# Side-chain replacements in a nanobody against a GPP34 family phosphoprotein

The target was a GPP34 family phosphoprotein from Staphylococcaceae, or possibly one domain of it. Its largely helical binding site included a hydrophobic patch near the N-terminus, an acidic surface and a stretch near the C-terminus.

Target sequence: MFTIAEALILLGTDDEKGTANISSSIDYGLSGAVLAELALEEKIELVDDKVTVIDDSLTDVSYFDTVIKEINDSKRKKKMDHWISHFANNKDALKTPIYLSLVDKGILKEEEKTSLFIFTSNVYPTINEKPENQIRNHVNDVVFKDMSPDPKIAMLLSLIKACDLVNEVFGKENKKEANKRLDDIVENNEYGKLVSKSIEDIEAAILIAATTAVTTTTIINN

Starting nanobody sequence: EVQLVESGGGLVQAGGSLRLSCAASGSTLSTSTTRWYRQAPGKQRELVASITRYGRTNYVDSVKGRFTISRDNAENTLYLQMNSLKPEDTAVYYCWDHPGLDILGSYWGQGTQVTVSS

Co-folded model of the target and the binder:
């Protein structure tokens, strides 16, 4: 059992850890992935363009419950761009718990790495590649064999595009073909018939907010 | 192994009613998100109705007020009550099950034909 956020980590983990810019893009991708899955699970929706908790019952995923609680406890309702950035910038609330969930599942291992400058950090090498390979094979069938995606896979692929992760997931040699298919998935409302209008609207808001945040970060850092 | 078996399709006159059933094995529908889809000839498969693992129901506009999704936890069976049927409701109806919160955990039934004559 793997969430959209966990799948995103598994598909991008080794290359993503190596660059600061890619690390920033993945943080917005993880924020978007959790919010999108909560929307698909009908825990949140847009009410007057504001992200609103509509079901605060507990989930089996502790970091989902943390996100629901923070949104529900906010004194003012806020737009999607606020929540995307908020959770992307609070790695202890989201990114770290997602990695630890994969450690608890026996997929990743938590290790301490000490740099030559005496700084310590945690790294998460893969110890079971089977789940990543299963997810990657399914994603490749959707992109290269024209298989129709389920809504969660469609959202995963849309976030891969929004976070500029196409090369890392599909390889440079497949970039053009993958981008063409991902543009079709993002722009084509064929998949909108698979979800309610309410879900379609909040998913569009998530993709706009994630894309804007990644683009703004790139401009500021240049 | 998750298996989904739809039944209750058939031929019905416009204005009539049908009740579709989807019997599940290898999955507990009361803790799943479950949906009905339909596919008319030459058209894309489309959502009809859903019930989440949390009990929230949704319907597409074209069936609101006519169709009711429900499930029987004791029988592990999903239902679609279809009233006031119209010829445009003619399609193959598919049960869909998503047990747990797994990105790869979607399962489809083989479908049941519903034909609504004018």
């Amino acid at each position: 059992m793997f969430t959209i956020a966990e799948a995103l980590i598994l598909l991008g983990t080794d290359d993503e850890k190596g660059t600061a810019n890619i690390s920033s893009s993945i943080d917005y991708g993880l924020s978007g992935a959790v919010l999108a899955e909560l929307a698909l699970e009908e825990k949140i929706e847009l009410v007057d363009d504001k992200v609103t908790v509509i079901d605060d019952s507990l989930t089996d995923v502790s970091y989902f419950d943390t996100v629901i609680k923070e949104i529900n406890d906010s004194k003012r309702k806020k737009k999607m761009d606020h929540w995307i950035s908020h959770f992307a910038n609070n790695k202890d609330a989201l990114k770290t718990p997602i990695y630890l969930s994969l450690v608890d599942k026996g997929i990743l291992k938590e290790e301490e790495k000490t740099s030559l400058f005496i700084f310590t950090s945690n790294v998460y090498p893969t110890i079971n590649e089977k789940p990543e390979n299963q997810i990657r094979n399914h994603v490749n069938d959707v992109v290269f064999k024209d298989m129709s995606p389920d809504p969660k896979i469609a959202m995963l692929l849309s976030l891969i595009k929004a976070c500029d992760l196409v090369n890392e997931v599909f390889g440079k040699e497949n970039k053009k073909e993958a981008n063409k298919r991902l543009d079709d998935i993002v722009e084509n409302n064929e998949y909108g018939k698979l979800v309610s209008k309410s879900i379609e609207d909040i998913e569009a808001a998530i993709l706009i907010a994630a894309t804007t945040a990644v683009t703004t970060t790139t401009i500021i850092n240049n | 192994e998750v298996q989904l078996v739809e039944s209750g399709g058939g031929l019905v006159q416009a204005g009539g009613s049908l009740r579709l059933s989807c019997a599940a094995s290898g999955s507990t529908l009361s803790t799943s998100t479950t949906r009905w889809y339909r596919q008319a000839p030459g058209k894309q498969r489309e959502l009809v109705a859903s019930i989440t693992r949390y009990g929230r129901t949704n319907y597409v506009d074209s069936v609101k007020g006519r169709f009711t999704i429900s499930r029987d936890n004791a029988e592990n069976t999903l239902y679609l009550q279809m009233n006031s049927l119209k010829p445009e409701d003619t399609a193959v109806y598919y049960c869909w099950d998503h047990p747990g919160l797994d990105i790869l955990g979607s399962y489809w039934g083989q479908g049941t034909q519903v034909t609504v004559s004018s």

All structures and binding effects described here came from computational prediction, not from laboratory measurement. Residues are numbered sequentially along each chain, without an antibody numbering scheme.

## 1. R53P

With R53P, the binder's predicted hold on the target loosened sharply. Arg53, in CDR2, had formed a salt bridge with target Glu41, and the mutant could not be placed reliably. Proline removed the charge and may also have distorted the loop.

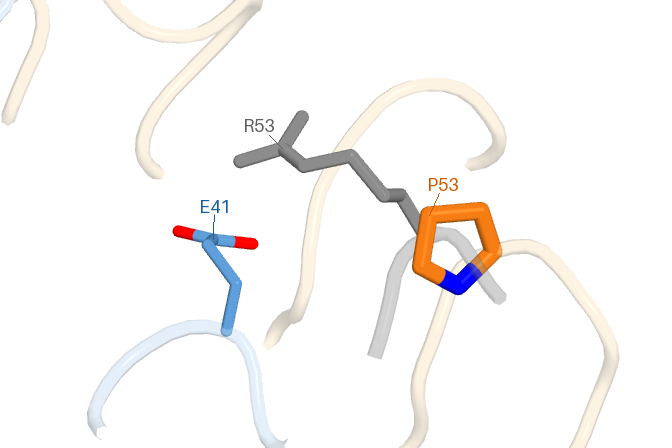
R53P beside target Glu41, with the old side chain gray, the new one orange and target residues blue. The close-ups each come from a single predicted structure, whose polar contacts are dashed; the text goes by what most predictions agree on, which may be fewer bonds.

## 2. I103R

The binder bearing I103R was predicted to stick far worse than the parent sequence. Ile103, in CDR3, had nestled among target Ile4, Ala7, Ile135, Lys152, Ile153 and Leu156, sharing a backbone hydrogen bond with target Phe2. No dependable complex emerged, probably because this mostly nonpolar pocket could not accommodate a long, charged side chain.

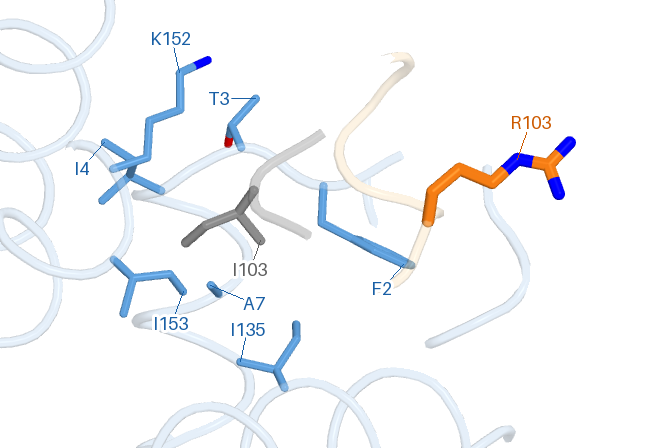
I103R overlaid on the earlier pose, among target Ile4, Ala7, Ile135 and Ile153.

## 3. T52N

Against the target, T52N made for a better predicted binder. Thr52, in CDR2, had simply rested against target Glu42, whereas asparagine hydrogen-bonded to it. An amide donor suits a carboxylate, which plausibly explained the gain. T52N entered the parent sequence.

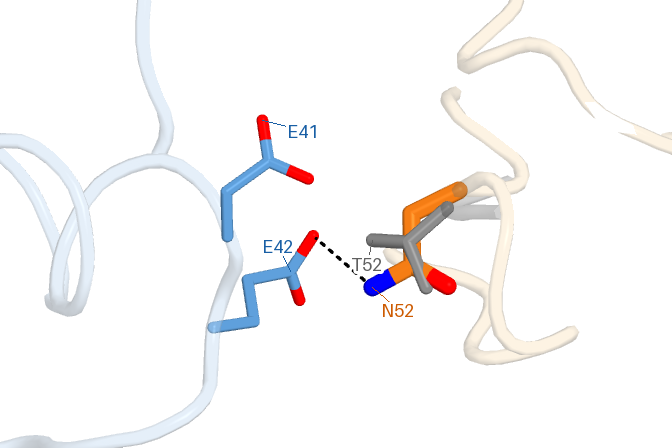
T52N beside target Glu41 and Glu42.

## 4. Y54R

Under Y54R, the modelled interaction was strongly disfavoured. This CDR2 position exchanged contact with target Lys43 for a salt bridge with target Asp55. Meanwhile, binder Arg56 and Asn58 lost contacts with target Glu42, and binder Arg53 approached the similarly charged Lys43. Those costs may have outweighed the new bridge.

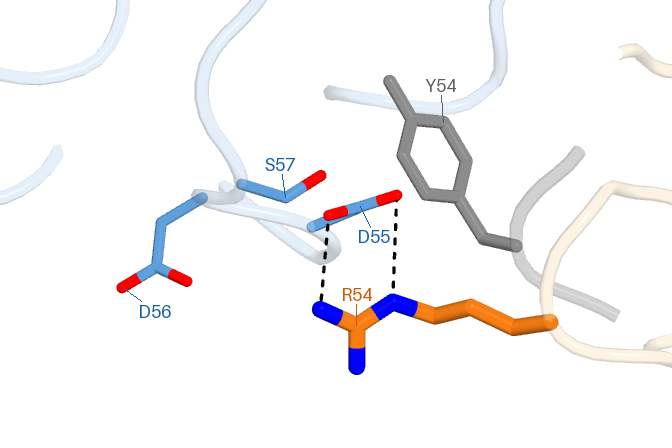
Y54R near target Asp55, Asp56 and Ser57, with the old binder overlaid on the new pose.

## 5. Y54N and L104S

With Y54N and L104S, the computed hold loosened. Binder Asn54 hydrogen-bonded to target Asp55, but Ser104, in CDR3, gave up leucine's packing against target Gln134, Ile135 and His138, and the binder shifted. Losing that nonpolar surface was a plausible cost, although neither replacement was tested alone.

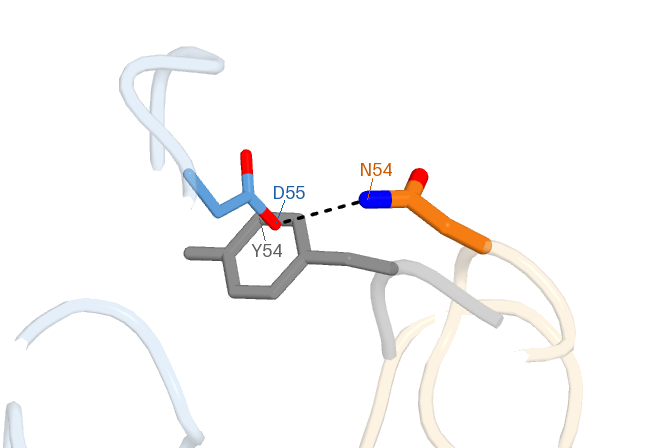
Y54N near target Asp55, with the old binder overlaid on the new pose.

## 6. G100N and I103E

The binder bearing G100N and I103E was expected to stick far worse than the parent sequence, and its placement was uncertain. In CDR3, Gly100 had only grazed target Met1, while Ile103 had filled the hydrophobic pocket. Burying a carboxylate seemed the likelier problem, but the two effects were not separated.

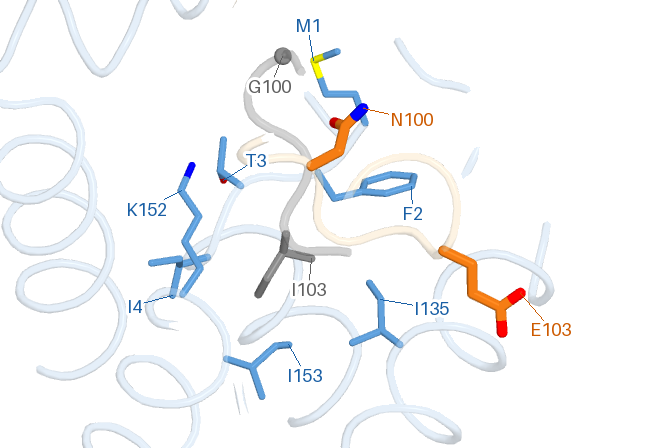
I103E and G100N overlaid on the earlier pose, near target Met1, Ile4, Ile135 and Ile153.

## 7. R53K and G100F

Together, R53K and G100F made for a much worse predicted binder. Binder Phe100 gained packing against target Glu41, Thr59 and Phe64, but Lys53 did not keep arginine's salt bridge, and binder Asn52 lost its hydrogen bond to target Glu42. Lysine's shorter reach, the ring's bulk or both may have unsettled these polar contacts.

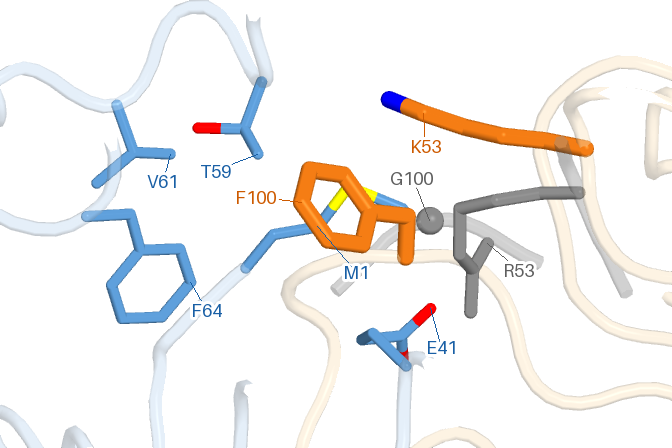
G100F and R53K near target Glu41, Thr59 and Phe64.

## 8. T33Y and G100E

Under T33Y and G100E, the modelled interaction was favoured. Thr33, in CDR1, had hardly reached target Glu41, whereas tyrosine lay against target Glu41 and Glu42 and hydrogen-bonded to the latter. Binder Glu100, like glycine, only brushed target Met1. The contacts pointed to the ring, though this mutant alone could not assign credit. Both replacements were carried forward.

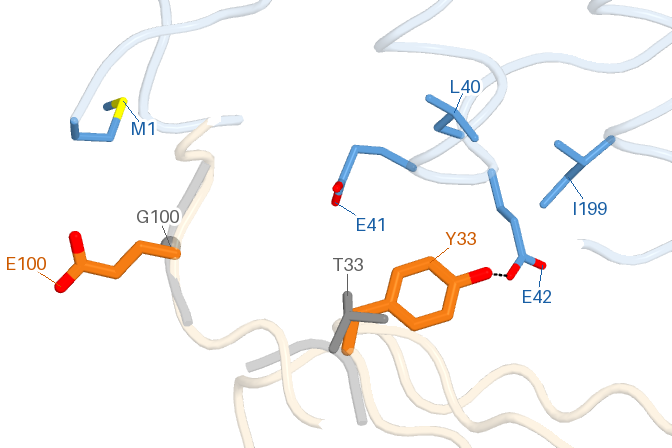
T33Y and G100E near target Met1, Glu41 and Glu42.

## 9. Y54R

With Y54R, now made in the updated parent sequence, the predicted hold tightened. Tyrosine had touched target Lys43 and Asp55, while arginine hydrogen-bonded to target Ser57. Unlike in mutant 4, the binder lost no contacts with target Glu42, perhaps letting it benefit from added positive charge near an acidic surface. The same replacement thus fared differently in a new context, and it was kept.

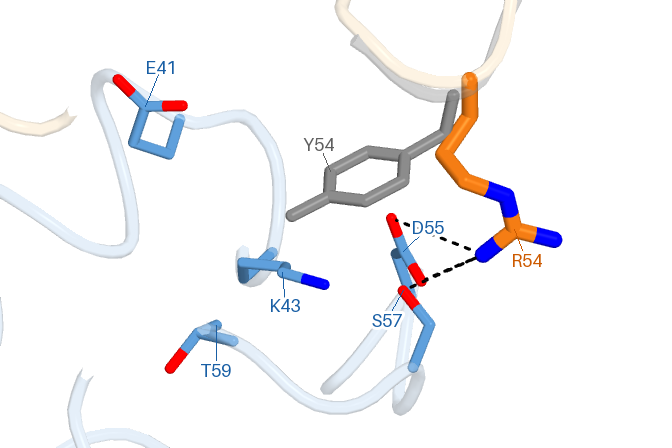
Y54R near target Lys43, Asp55 and Ser57.

## 10. R53Y

The binder bearing R53Y was predicted to stick far worse than the parent sequence and found no convincing placement. Tyrosine could not reproduce the salt bridge to target Glu41. That bridge apparently mattered more than any repulsion between binder Arg53 and nearby target Lys152.

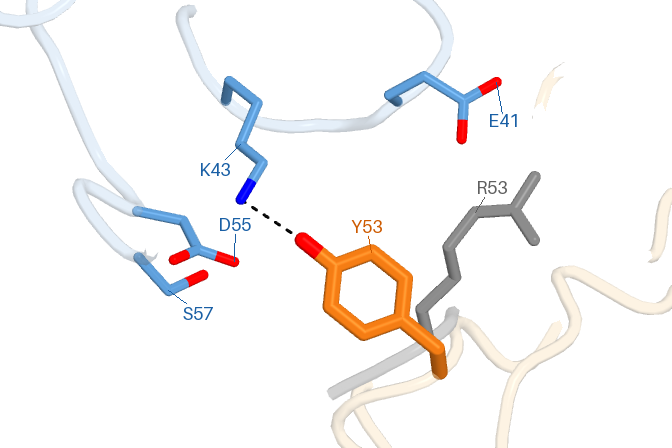
R53Y near target Glu41, Lys43, Asp55 and Ser57.

## 11. Y33T

The reversion Y33T made for a much worse binder in the predictions. Threonine scarcely met target Glu41 and Glu42, and binder Arg54 switched from target Ser57 to target Asp56. This isolated the value of Tyr33 in this background and, together with mutant 4, suggested that Arg54 needed the ring's support to help.

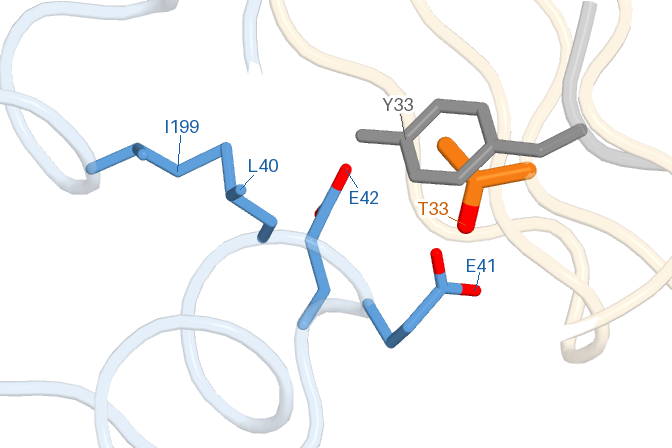
Y33T near target Leu40, Glu41, Glu42 and Ile199.

## 12. I103M

Under I103M, the computed interaction was heavily disfavoured, leaving no trustworthy pose. Methionine is nonpolar like isoleucine, but longer, unbranched and more flexible. The pocket around target Ile4, Ile135 and Ile153 therefore seemed to select for shape as well as hydrophobicity.

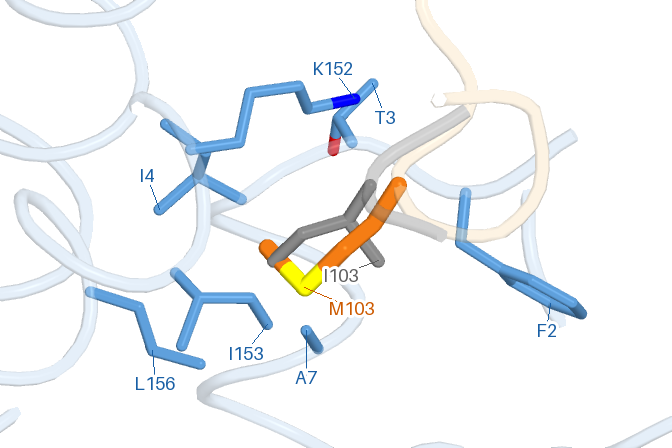
I103M among target Ile4, Ala7, Ile153 and Leu156.

## 13. R35W and L104Y

With R35W and L104Y, the modelled hold loosened greatly. In CDR1, Trp35 traded arginine's hydrogen bond to the target Leu194 backbone for packing against target Leu40 and Val195. Binder Tyr104 left target His138, reached target Phe2 and Pro131, and hydrogen-bonded to target Gln134. These contacts did not readily explain the loss, though either ring might have been too bulky.

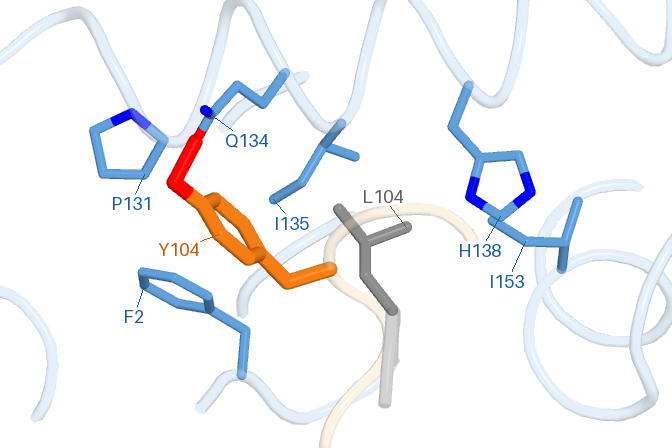
L104Y near target Phe2, Pro131, Gln134 and Ile135.

## 14. R35I

The binder bearing R35I was expected to stick about as well as the parent sequence. Isoleucine lost the hydrogen bond to the target Leu194 backbone, so that bond was either dispensable or offset by new packing, such as binder Trp96 against target Pro151. The parent sequence kept Arg35.

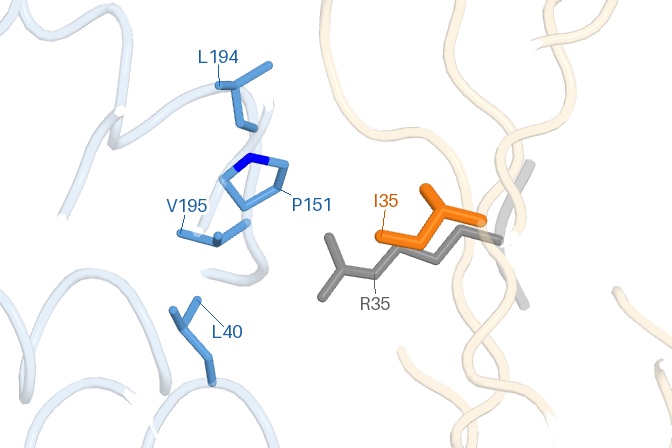
R35I near target Leu40, Pro151, Leu194 and Val195.

## 15. Y33F

Against the target, Y33F made for essentially unchanged predicted binding. Phenylalanine still lay against target Glu41 and Glu42 but lacked the hydrogen bond, implying that the ring mattered more than the hydroxyl. Tyr33 was retained.

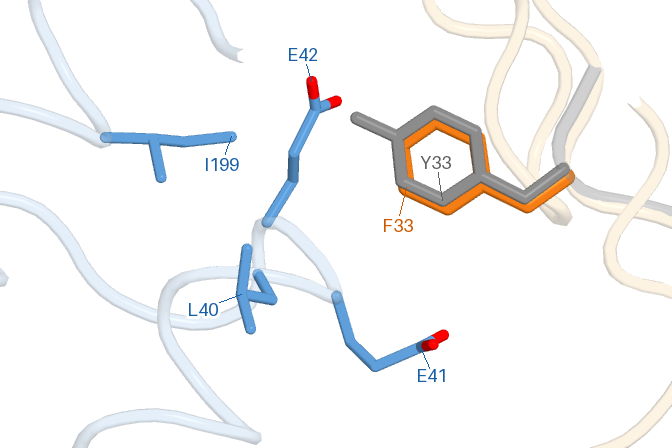
Y33F beside target Glu41 and Glu42.

## 16. L101Y

Under L101Y, the predicted interaction was strongly disfavoured. Leu101, in CDR3, had sat against target Glu41 and Phe64, and tyrosine kept both while adding target Thr59 and Val61. The contacts left the decline unexplained, although a larger, more polar side chain may have fitted poorly.

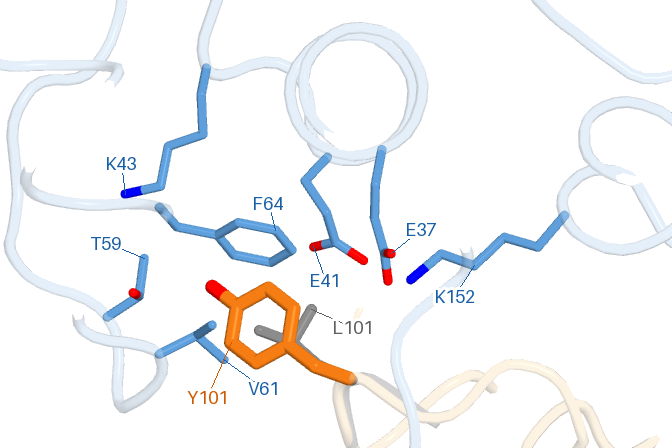
L101Y near target Glu41, Thr59, Val61 and Phe64.

## 17. Y33V and S106N

With Y33V and S106N, the computed hold became far looser. Binder Val33 still touched target Glu41 and Glu42, and Asn106, in CDR3, gained a hydrogen bond to target Asp150. However, binder Asn52 and Arg54 lost their bonds to target Glu42 and Ser57. This fitted a supporting role for the ring at position 33, though S106N could also have contributed.

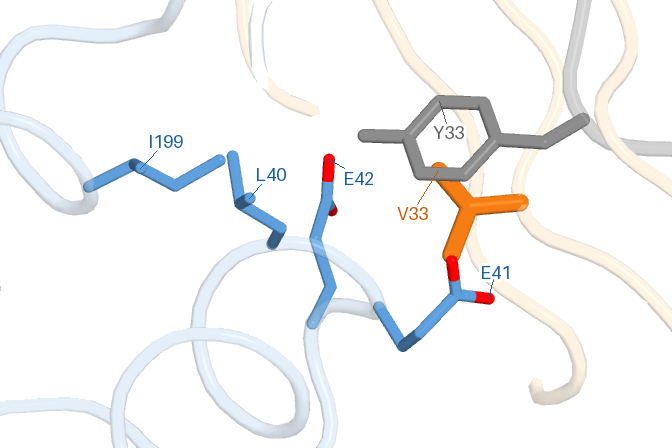
Y33V beside target Glu41 and Glu42.

## The final design and the target's preferences

The best design carried T33Y, T52N, Y54R and G100E. It was predicted to bind far better than the starting nanobody, with a confidently modelled interface.

Final sequence: EVQLVESGGGLVQAGGSLRLSCAASGSTLSTSYTRWYRQAPGKQRELVASINRRGRTNYVDSVKGRFTISRDNAENTLYLQMNSLKPEDTAVYYCWDHPELDILGSYWGQGTQVTVSS

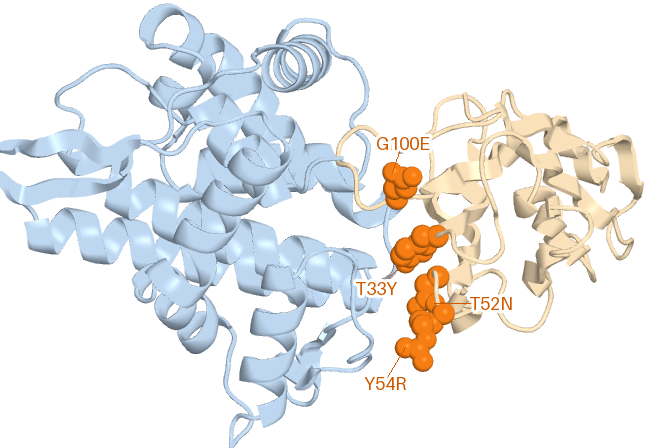
The final complex, with the target pale blue, the binder pale orange and side chains differing from the start as orange spheres.

In CDR3, the predictions favoured branched aliphatic side chains: isoleucine at 103 for the hydrophobic pocket, leucine at 101 and, less certainly, leucine at 104. Framework Tyr37 and Leu47 met the target's stretch from Lys193 to Ser196 but were never varied.

Against the acidic surface, they favoured a binder with an aromatic ring at 33, asparagine at 52 to bond with target Glu42, and arginine at 53 to pair with target Glu41. Arginine at 54 was favoured only with that ring present.

They argued against charge or methionine at binder position 103, tyrosine at 101, a small side chain at 33 and giving up Arg53. Extra contacts from bulkier side chains did not by themselves ensure stronger predicted binding.